The target is a MoaD/ThiS family protein from Flavobacterium.

Target sequence: MEINLLAFGQIAEITGKSTWKISEVEDTNALIQKLEEEFPALVKMKYSIAVNKKVVQTNTIISDKDTIALLPPFSGG

Starting nanobody, numbered sequentially along the chain: QVKLEESGGGLVQAGGSLRLSCAASERTAMRSAIAWFRQAPGAEREFVAVIFGRTGRTYYADSVKGRFTISRDNAKVTVYLQMNNLKREDTAVYFCAVERGEVLETGLDRFNYWGQGTQVTVSS

Backbone model:
């Protein structure tokens, strides 16, 4: 299983890359954990997750070859 | 529902050491990220450290890096915070927290299950 990641804005600055692939991720909760273990600075950062161009609000199953976008927050207080 | 119970707080002189414990009621909590936070009177709650459930990797706030160590004991279902070289600014209520649930959340808000807190007071 392999999925495509897209990182934007401040997220890409933390990851050091804007597109890459990851594997062994069954849902968006698992994705968050895997990302933050690899890039610990994300622990404190709010971001949105879009699965195949749709922003998700609950834990969502991830399928093979899905495209996941990591979208930075609106930064205003 | 997971229950977290902090212990090990107390009064300590500056330069001293203290070890906090966070016992979890369910082993499944150890699969999640578990973090320590602290809150001084009149201040906002502050992130201190996190240990990740799958890898055991750790991450620290800059203010405690090099002085505090987060660790875990899976057999005892417990996470620890070893605090060395304590300073007056470390005085706070310390909370452990774990991420759980169906709502997708990022950032520090995803830590949504909390213990009652344990007081750490660092005197001169």
């Amino acid at each position: 299983m392999e999925i495509n990641l897209l990182a934007f804005g401040q997220i890409a600055e933390i990851t050091g890359k804007s597109t890459w692939k990851i594997s062994e991720v069954e849902d968006t909760n698992a994705l968050i954990q895997k990302l933050e273990e690899e890039f610990p600075a994300l622990v404190k950062m709010k971001y949105s997750i879009a699965v195949n161009k749709k922003v998700v609000q609950t834990n969502t199953i991830i399928s093979d070859k899905d495209t996941i976008a990591l979208l930075p927050p609106f930064s205003g207080g | 529902q997971v229950k977290l119970e902090e212990s090990g707080g107390g009064l300590v002189q500056a330069g001293g050491s203290l070890r906090l414990s966070c016992a979890a009621s369910e082993r499944t909590a150890m699969r999640s990220a578990i973090a320590w936070f602290r809150q001084a009177p009149g201040a906002e709650r502050e992130f201190v450290a996190v240990i990740f459930g799958r890898t055991g990797r750790t991450y620290y706030a800059d203010s405690v890096k090099g002085r505090f160590t987060i660790s875990r004991d899976n057999a005892k279902v417990t996470v620890y915070l070893q605090m060395n070289n304590l300073k007056r600014e470390d005085t706070a209520v310390y909370f452990c927290a774990v991420e759980r649930g169906e709502v997708l959340e990022t950032g520090l808000d995803r830590f949504n299950y909390w213990g009652q807190g344990t007081q750490v007071t660092v005197s001169s």

All structures and binding outcomes here come from computational prediction, and none has been measured.

## Variant 1

Phe52Glu and Thr55Glu, in the nanobody's CDR2, give a large predicted loss relative to the starting design. Originally, Phe52 rests against target Glu36, Glu37 and Val43, and Thr55 against target Glu37. The variant cannot be placed reliably on the target, plausibly because the new carboxylates face an already acidic helix. The starting design remains the running best.

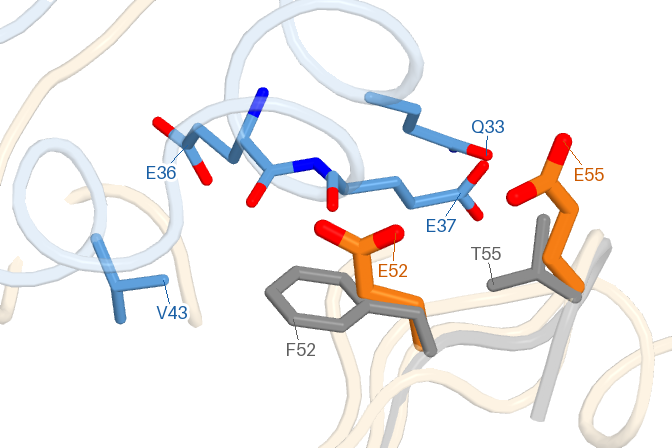
Phe52Glu and Thr55Glu overlaid on the starting complex near target Glu36, Glu37 and Val43, with old side chains gray, new ones orange and target residues blue. Each close-up shows one of several predicted models, with close polar atoms joined by dashes; the discussion ignores those that don't recur across predictions.

## Variant 2

Val103Leu in CDR3 leaves predicted affinity essentially unchanged and is not kept. Valine only grazes target Gln57 and Thr58, as does leucine, so the extra carbon appears to find nothing to fill. Framework Phe47 loses contact with target Val43 at no evident cost.

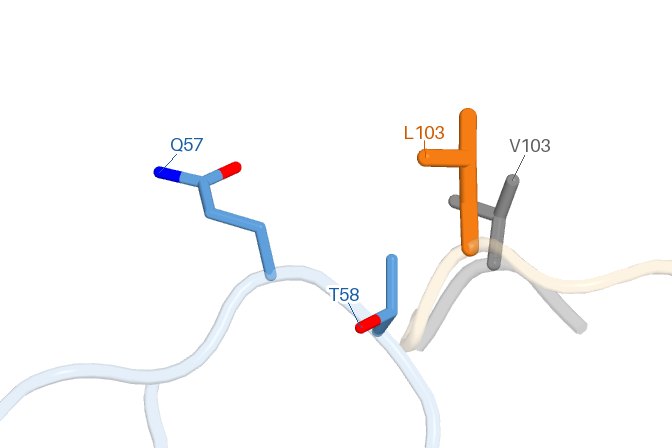
Val103Leu beside target Gln57 and Thr58.

## Variant 3

Phe52Tyr is expected neither to help nor to hurt. The ring stays against target Glu36 and Glu37, exchanges Val43 for Gln33, and gains a hydrogen bond to Glu36. Meanwhile, binder Arg57 loses its hydrogen bond to the target Glu37 backbone, and binder Leu104 leaves target Val56. These changes may offset one another, and Phe52 is retained.

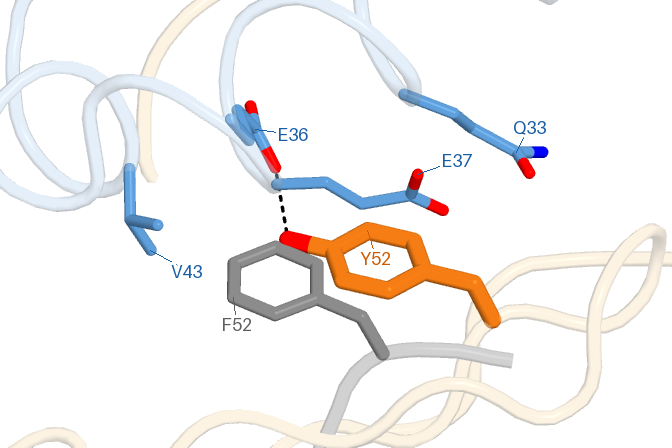
Phe52Tyr with target Gln33, Glu36, Glu37 and Val43.

## Variant 4

With Leu104Gly in CDR3, predicted affinity stays about level. Leucine lies against target Thr28, Ile32, Ile49, Val56 and Thr58 and forms a backbone hydrogen bond with Gln57. Glycine gives these up, leaving a backbone hydrogen bond to target Asn29. Removing so much nonpolar contact would normally be costly, and the contacts do not explain the tolerance. The running best keeps leucine.

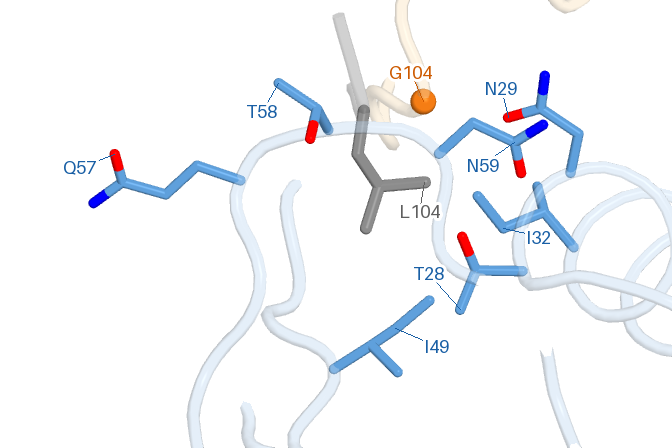
Leu104Gly among target Thr28, Asn29, Ile32, Ile49 and Gln57.

## Variant 5

Combining Gly101Asp and Gly107Pro in CDR3 is expected to hurt greatly, and both are discarded. The original glycines hydrogen-bond through their backbones, Gly101 to target Asn29 and Gly107 to target Met45. No dependable complex is predicted for the variant. Proline lacks an amide hydrogen, and both replacements restrict the backbone more than glycine does, so either could distort the loop.

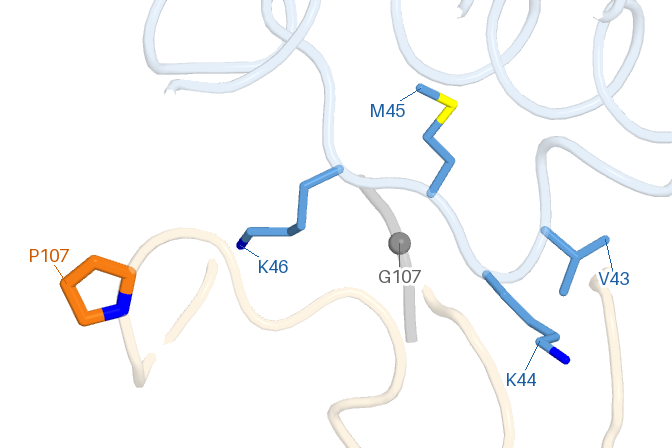
Gly107Pro overlaid on the starting complex near target Val43, Lys44, Met45 and Lys46.

## Variant 6

Arg54Phe in CDR2 and Arg110Trp in CDR3 produce a large predicted loss. In the running best, Arg54 forms a salt bridge with target Glu37, although it also lies near the like-charged target Lys34. Arg110 pairs with target Glu36 and hydrogen-bonds to the Val43 backbone. Aromatic rings cannot replace these charge pairs, which may explain why the variant has no well-defined binding mode. Neither substitution is adopted.

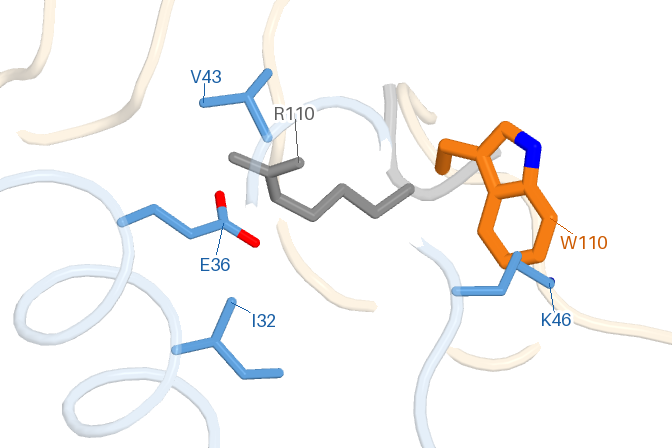
Arg110Trp overlaid on the starting complex beside target Ile32, Glu36, Val43 and Lys46.

## Variant 7

Leu104Met makes no appreciable difference to predicted affinity and is set aside. Methionine keeps leucine's contacts with target Ile32, Val56 and Thr58 and lies against Gln57, but loses Thr28, Ile49 and the backbone bond to Gln57. Binder Arg57 gains a hydrogen bond to the target Glu38 backbone. One flexible nonpolar side chain seems to serve about as well as another.

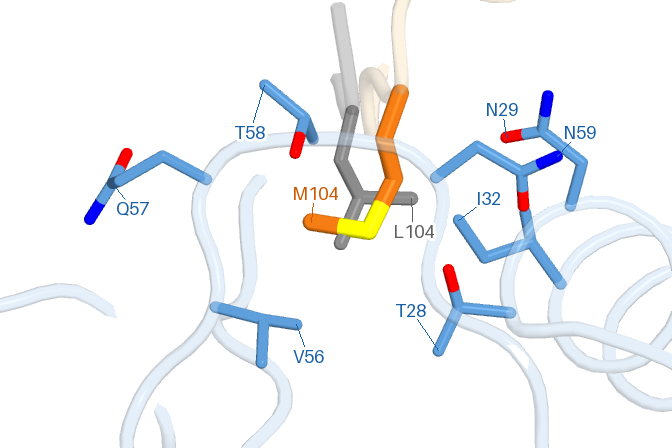
Leu104Met near target Ile32, Val56, Gln57 and Thr58.

## Variant 8

Leu104Tyr together with Leu108Pro, both in CDR3, brings a large predicted gain and becomes the running best. Tyrosine loses target Ile49 and the backbone bond to Gln57, but spreads across Thr28, Ile32 and the loop from Val56 to Asn59. Position 108 shifts from target Val43 and Lys44 to Lys44 and Met45.

Elsewhere, binder Phe52, Tyr59 and Arg110 gain contact with target Pro40, Lys44 and Ile32, respectively, while binder Gly107 loses its bond to target Met45. A broad ring and a stiffer loop could both improve the fit, but their contributions cannot be separated.

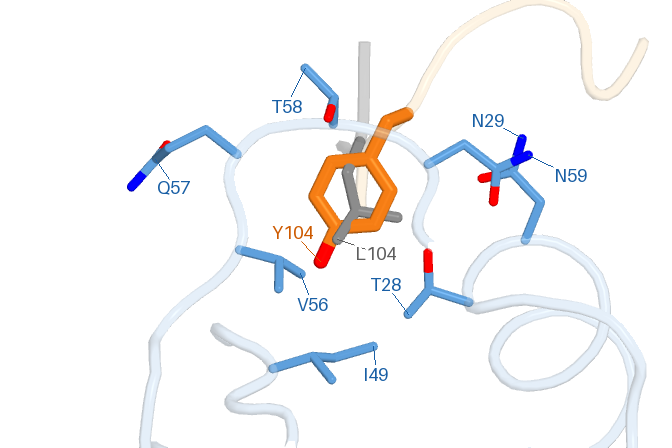
Leu104Tyr with target Thr28, Ile49 and Val56 through Asn59.

## Variant 9

Predicted affinity decreases sharply with Asp109Asn and Arg110Glu, and the running best stands. These CDR3 residues had formed salt bridges, Asp109 with target Lys46 and Arg110 with target Glu36. The variant's placement is uncertain, probably because it neutralizes the partner of Lys46 and presents a like charge to Glu36.

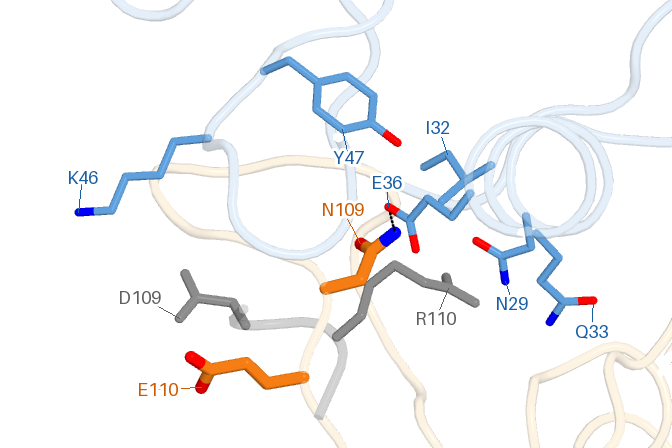
Asp109Asn and Arg110Glu near target Ile32, Glu36 and Lys46.

## Variant 10

The variant carrying Tyr104Phe and Pro108Phe is expected to be a stronger binder, and it becomes the running best. Phe104 keeps the tyrosine's contacts and also reaches target Ile49. Phe108 trades target Met45 for Val43, stays against Lys44, and makes a backbone hydrogen bond with Val43, for which proline has no amide hydrogen to offer.

In CDR2, Arg54 and Thr55 gain backbone hydrogen bonds to target Glu37, while framework Phe47 withdraws from target Val43 and Lys44. This comparison alone cannot assign the gain to either substitution.

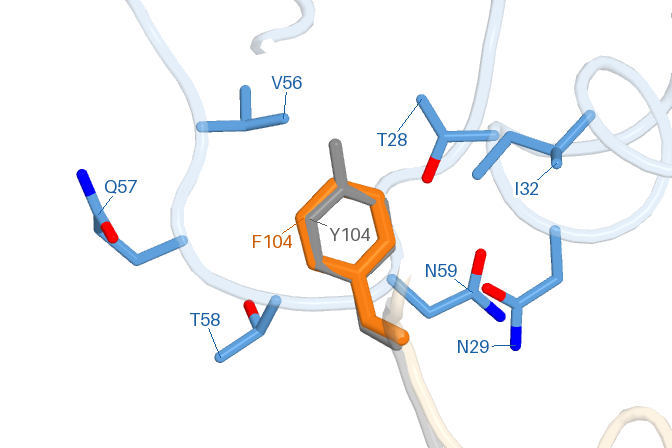
Tyr104Phe among target Thr28, Ile32 and Val56 through Asn59.

## Variant 11

Thr55Pro with Phe104Val results in a large predicted loss, so neither is carried forward. Thr55 had hydrogen-bonded to target Glu37 through both backbone and side chain, whereas proline makes no lasting contact. Valine retains only target Gln57 and Thr58, adding a backbone bond to Gln57 but leaving Ile32, Ile49 and Val56. Binder Arg57 also loses target Glu38 and Pro40. Both CDR2 and CDR3 thus appear to loosen.

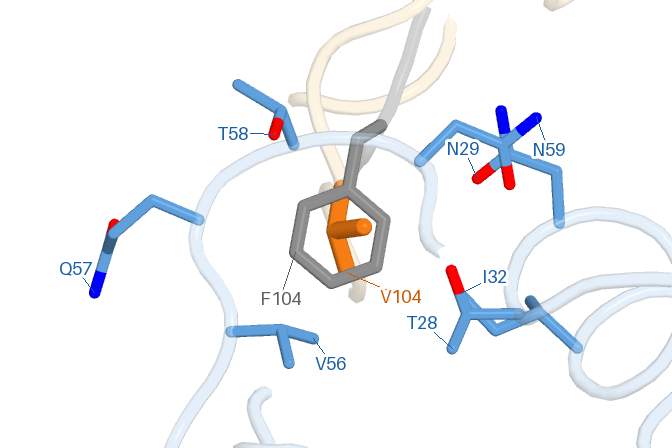
Phe104Val near target Ile32, Val56, Gln57 and Thr58.

## Variant 12

Phe104Tyr alone is predicted to be neutral, and phenylalanine stays. Tyrosine covers the same target surface except Ile49, and binder Thr106 regains contact with target Ile32. This variant differs from variant 8 only at position 108. Since the two rings at 104 perform alike, the gain in variant 10 most likely comes from Phe108.

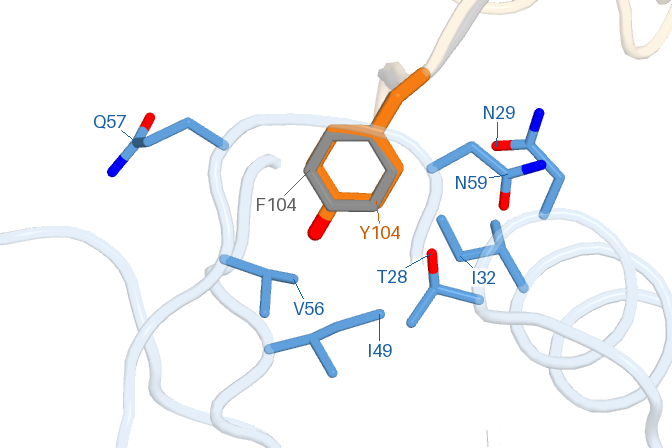
Phe104Tyr with target Thr28, Ile32, Ile49 and Val56.

## Variant 13

Glu99Arg and Phe104Arg in CDR3 are expected to make a much weaker binder and are not retained. Binder Glu99 sits near target Glu36, so reversing its charge could in principle relieve repulsion. However, arginine at 104 brings a charge to the largely nonpolar patch around target Ile32, Ile49 and Val56. No reliable complex emerges, leaving the individual effects unresolved.

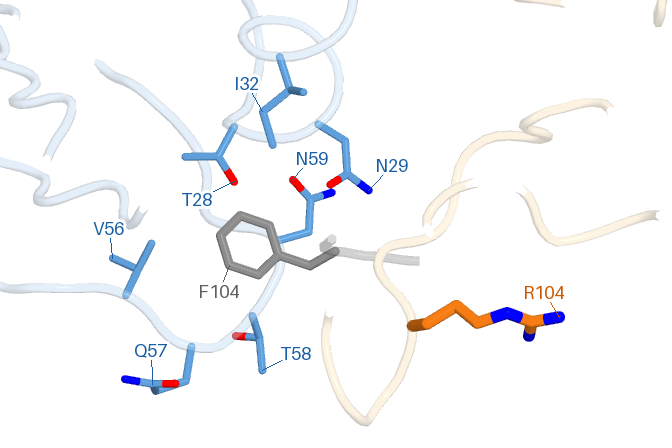
Phe104Arg overlaid on the running best's complex near target Thr28, Ile32 and Val56.

## Variant 14

A large predicted loss follows Gly53Met and Phe104Leu, and the running best is unchanged. Gly53 in CDR2 lightly brushes target Glu37, while methionine finds no consistent partner. Leucine keeps much of the ring's footprint but misses target Ile49 and Asn59. Binder Arg54 and Thr55 lose their backbone bonds to target Glu37, and binder Phe52 leaves target Val43. A side chain at 53 may disturb CDR2, although the smaller residue at 104 could also contribute.

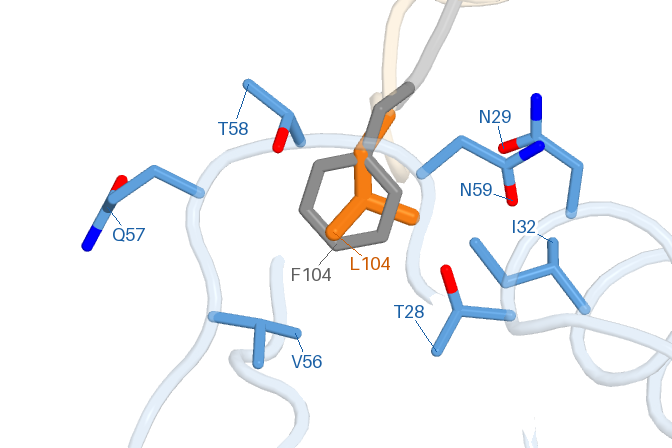
Phe104Leu beside target Thr28, Ile32, Val56 and Thr58.

## Variant 15

Phe52His plus Phe104Ser lowers predicted affinity greatly, and both phenylalanines are kept. Phe52 had covered target Glu36, Glu37, Pro40 and Val43, while Phe104 had occupied the patch around target Ile32 and Val56. Smaller, more polar residues presumably reduce nonpolar burial at both sites, and the variant has no trustworthy predicted arrangement on the target.

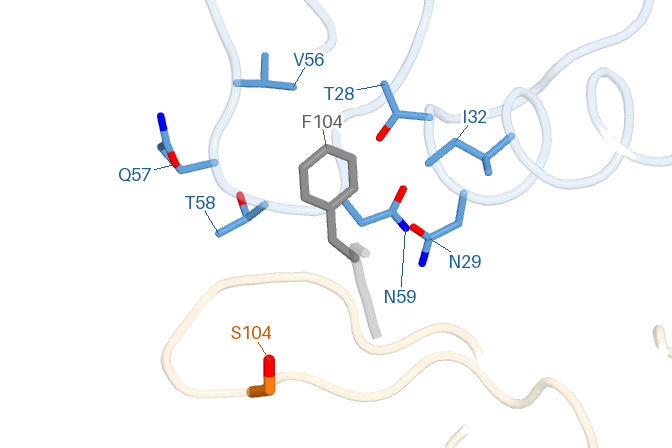
Phe104Ser overlaid on the running best's complex near target Thr28, Ile32 and Val56.

## Variant 16

Arg54Lys and Phe108Val are expected to hurt and are not adopted. Lysine keeps the positive charge but only skims target Gln33 and Glu37, losing arginine's backbone bond to Glu37. Binder Thr55 also releases that glutamate. Val108 preserves the backbone bond with target Val43 and the contact with Lys44, but its side chain no longer reaches Val43. Either change could account for the loss.

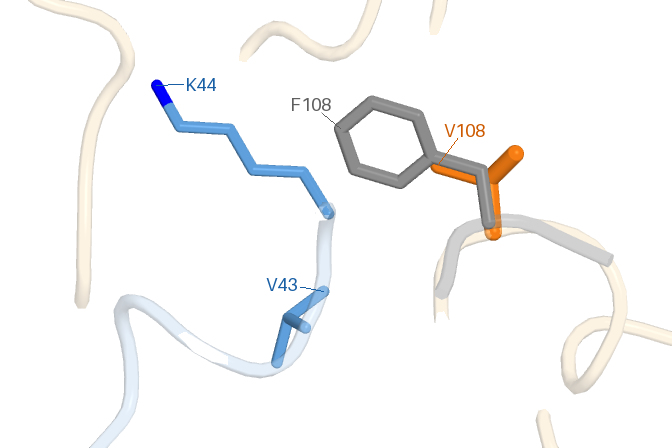
Phe108Val beside target Val43 and Lys44.

## Variant 17

Predicted affinity increases with Arg54Ile alone, making this variant the running best. Like arginine, isoleucine lies against target Glu37 and hydrogen-bonds to it through the backbone. The starting design's salt bridge is already absent here, so the charge seems dispensable. A β-branched side chain might steady CDR2, but the unchanged contacts do not explain the gain.

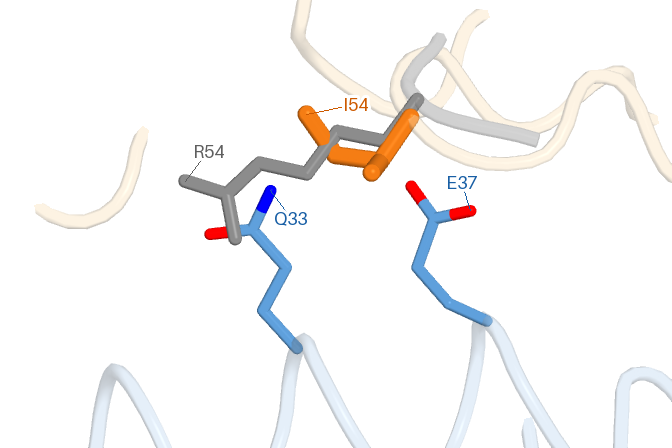
Arg54Ile next to target Gln33 and Glu37.

## Variant 18

Glu99Arg and Phe104Arg, now on the Ile54 background, give a large predicted loss and are dropped. Arg99 only grazes target Ile32 and Glu36 and forms no salt bridge. Of the ring's former partners, Arg104 keeps only target Gln57. Binder Val103 moves against target Thr28 and Ile32, while binder Glu105 and Thr106 lose their bonds to target Lys46. This suggests that CDR3 rearranges without profiting from the charge reversal.

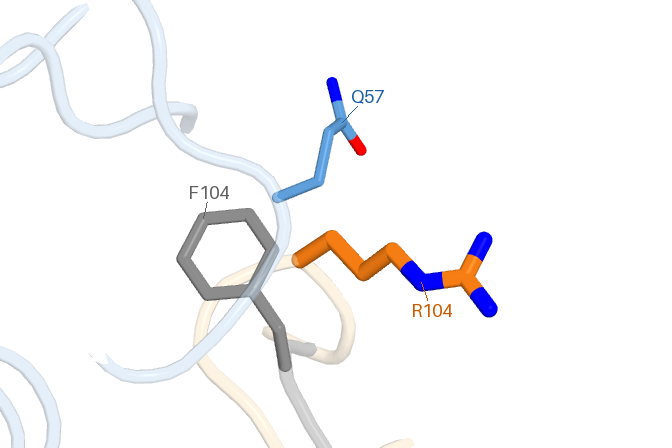
Phe104Arg near target Gln57, with the previous binder overlaid on the variant's complex.

## Variant 19

With Gly101Ala and Phe111Leu in CDR3, the nanobody is expected to be a far weaker binder, and neither is kept. Gly101 had hydrogen-bonded through its backbone to target Asn29, and Phe111 had rested against target Val43. The variant's position on the target is unresolved. The added methyl may crowd the loop, or the lost ring may have supported it.

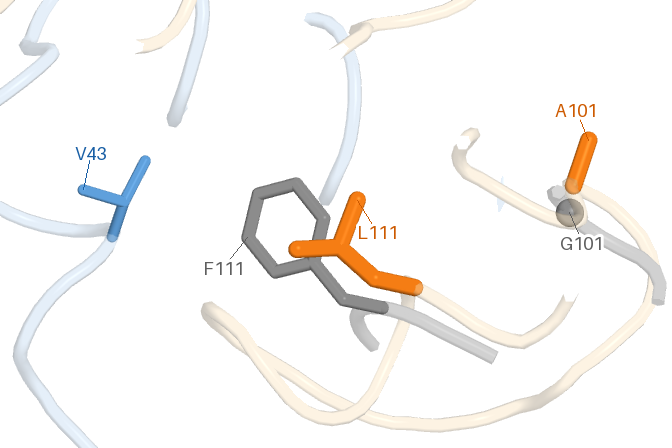
Gly101Ala and Phe111Leu, shown with target Val43.

## The resulting design

The best design overall is variant 17, which carries Arg54Ile, Leu104Phe and Leu108Phe. It has a confidently modelled interface and a large predicted gain over the starting nanobody.

Final sequence: QVKLEESGGGLVQAGGSLRLSCAASERTAMRSAIAWFRQAPGAEREFVAVIFGITGRTYYADSVKGRFTISRDNAKVTVYLQMNNLKREDTAVYFCAVERGEVFETGFDRFNYWGQGTQVTVSS

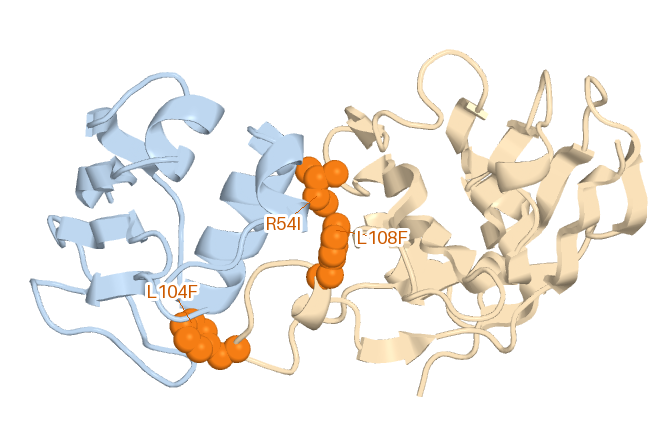
The final complex, with the target pale blue, the binder pale orange and side chains that differ from the start as orange spheres.

## What the predictions favor

In CDR3, the predictions favor an aromatic ring at 104, either phenylalanine or tyrosine, over target Thr28, Ile32 and the Val56 to Asn59 loop. The ring's benefit is never isolated, however, and even glycine is tolerated in the starting background. Phenylalanine is preferred to proline at 108, where it contacts target Val43 and Lys44 and allows a backbone hydrogen bond. Complementary charges accompany these rings: binder Glu105 and Asp109 pair with target Lys46, and binder Arg110 with target Glu36.

In CDR2, the favored arrangement has an aromatic residue at 52 against the helical surface around target Glu36 and Glu37. Binder Gly53, Ile54 and Thr55 hold target Glu37 through backbone hydrogen bonds, and isoleucine is preferred to arginine at 54.

Changes to avoid include acidic residues facing target Glu36 and Glu37, removal of binder Arg110, arginine or serine at 104, proline at 55, and replacement of the binder's glycines at 53, 101 and 107. Each of these cautions rests on paired substitutions, so it marks a predicted risk whose individual cost is unknown.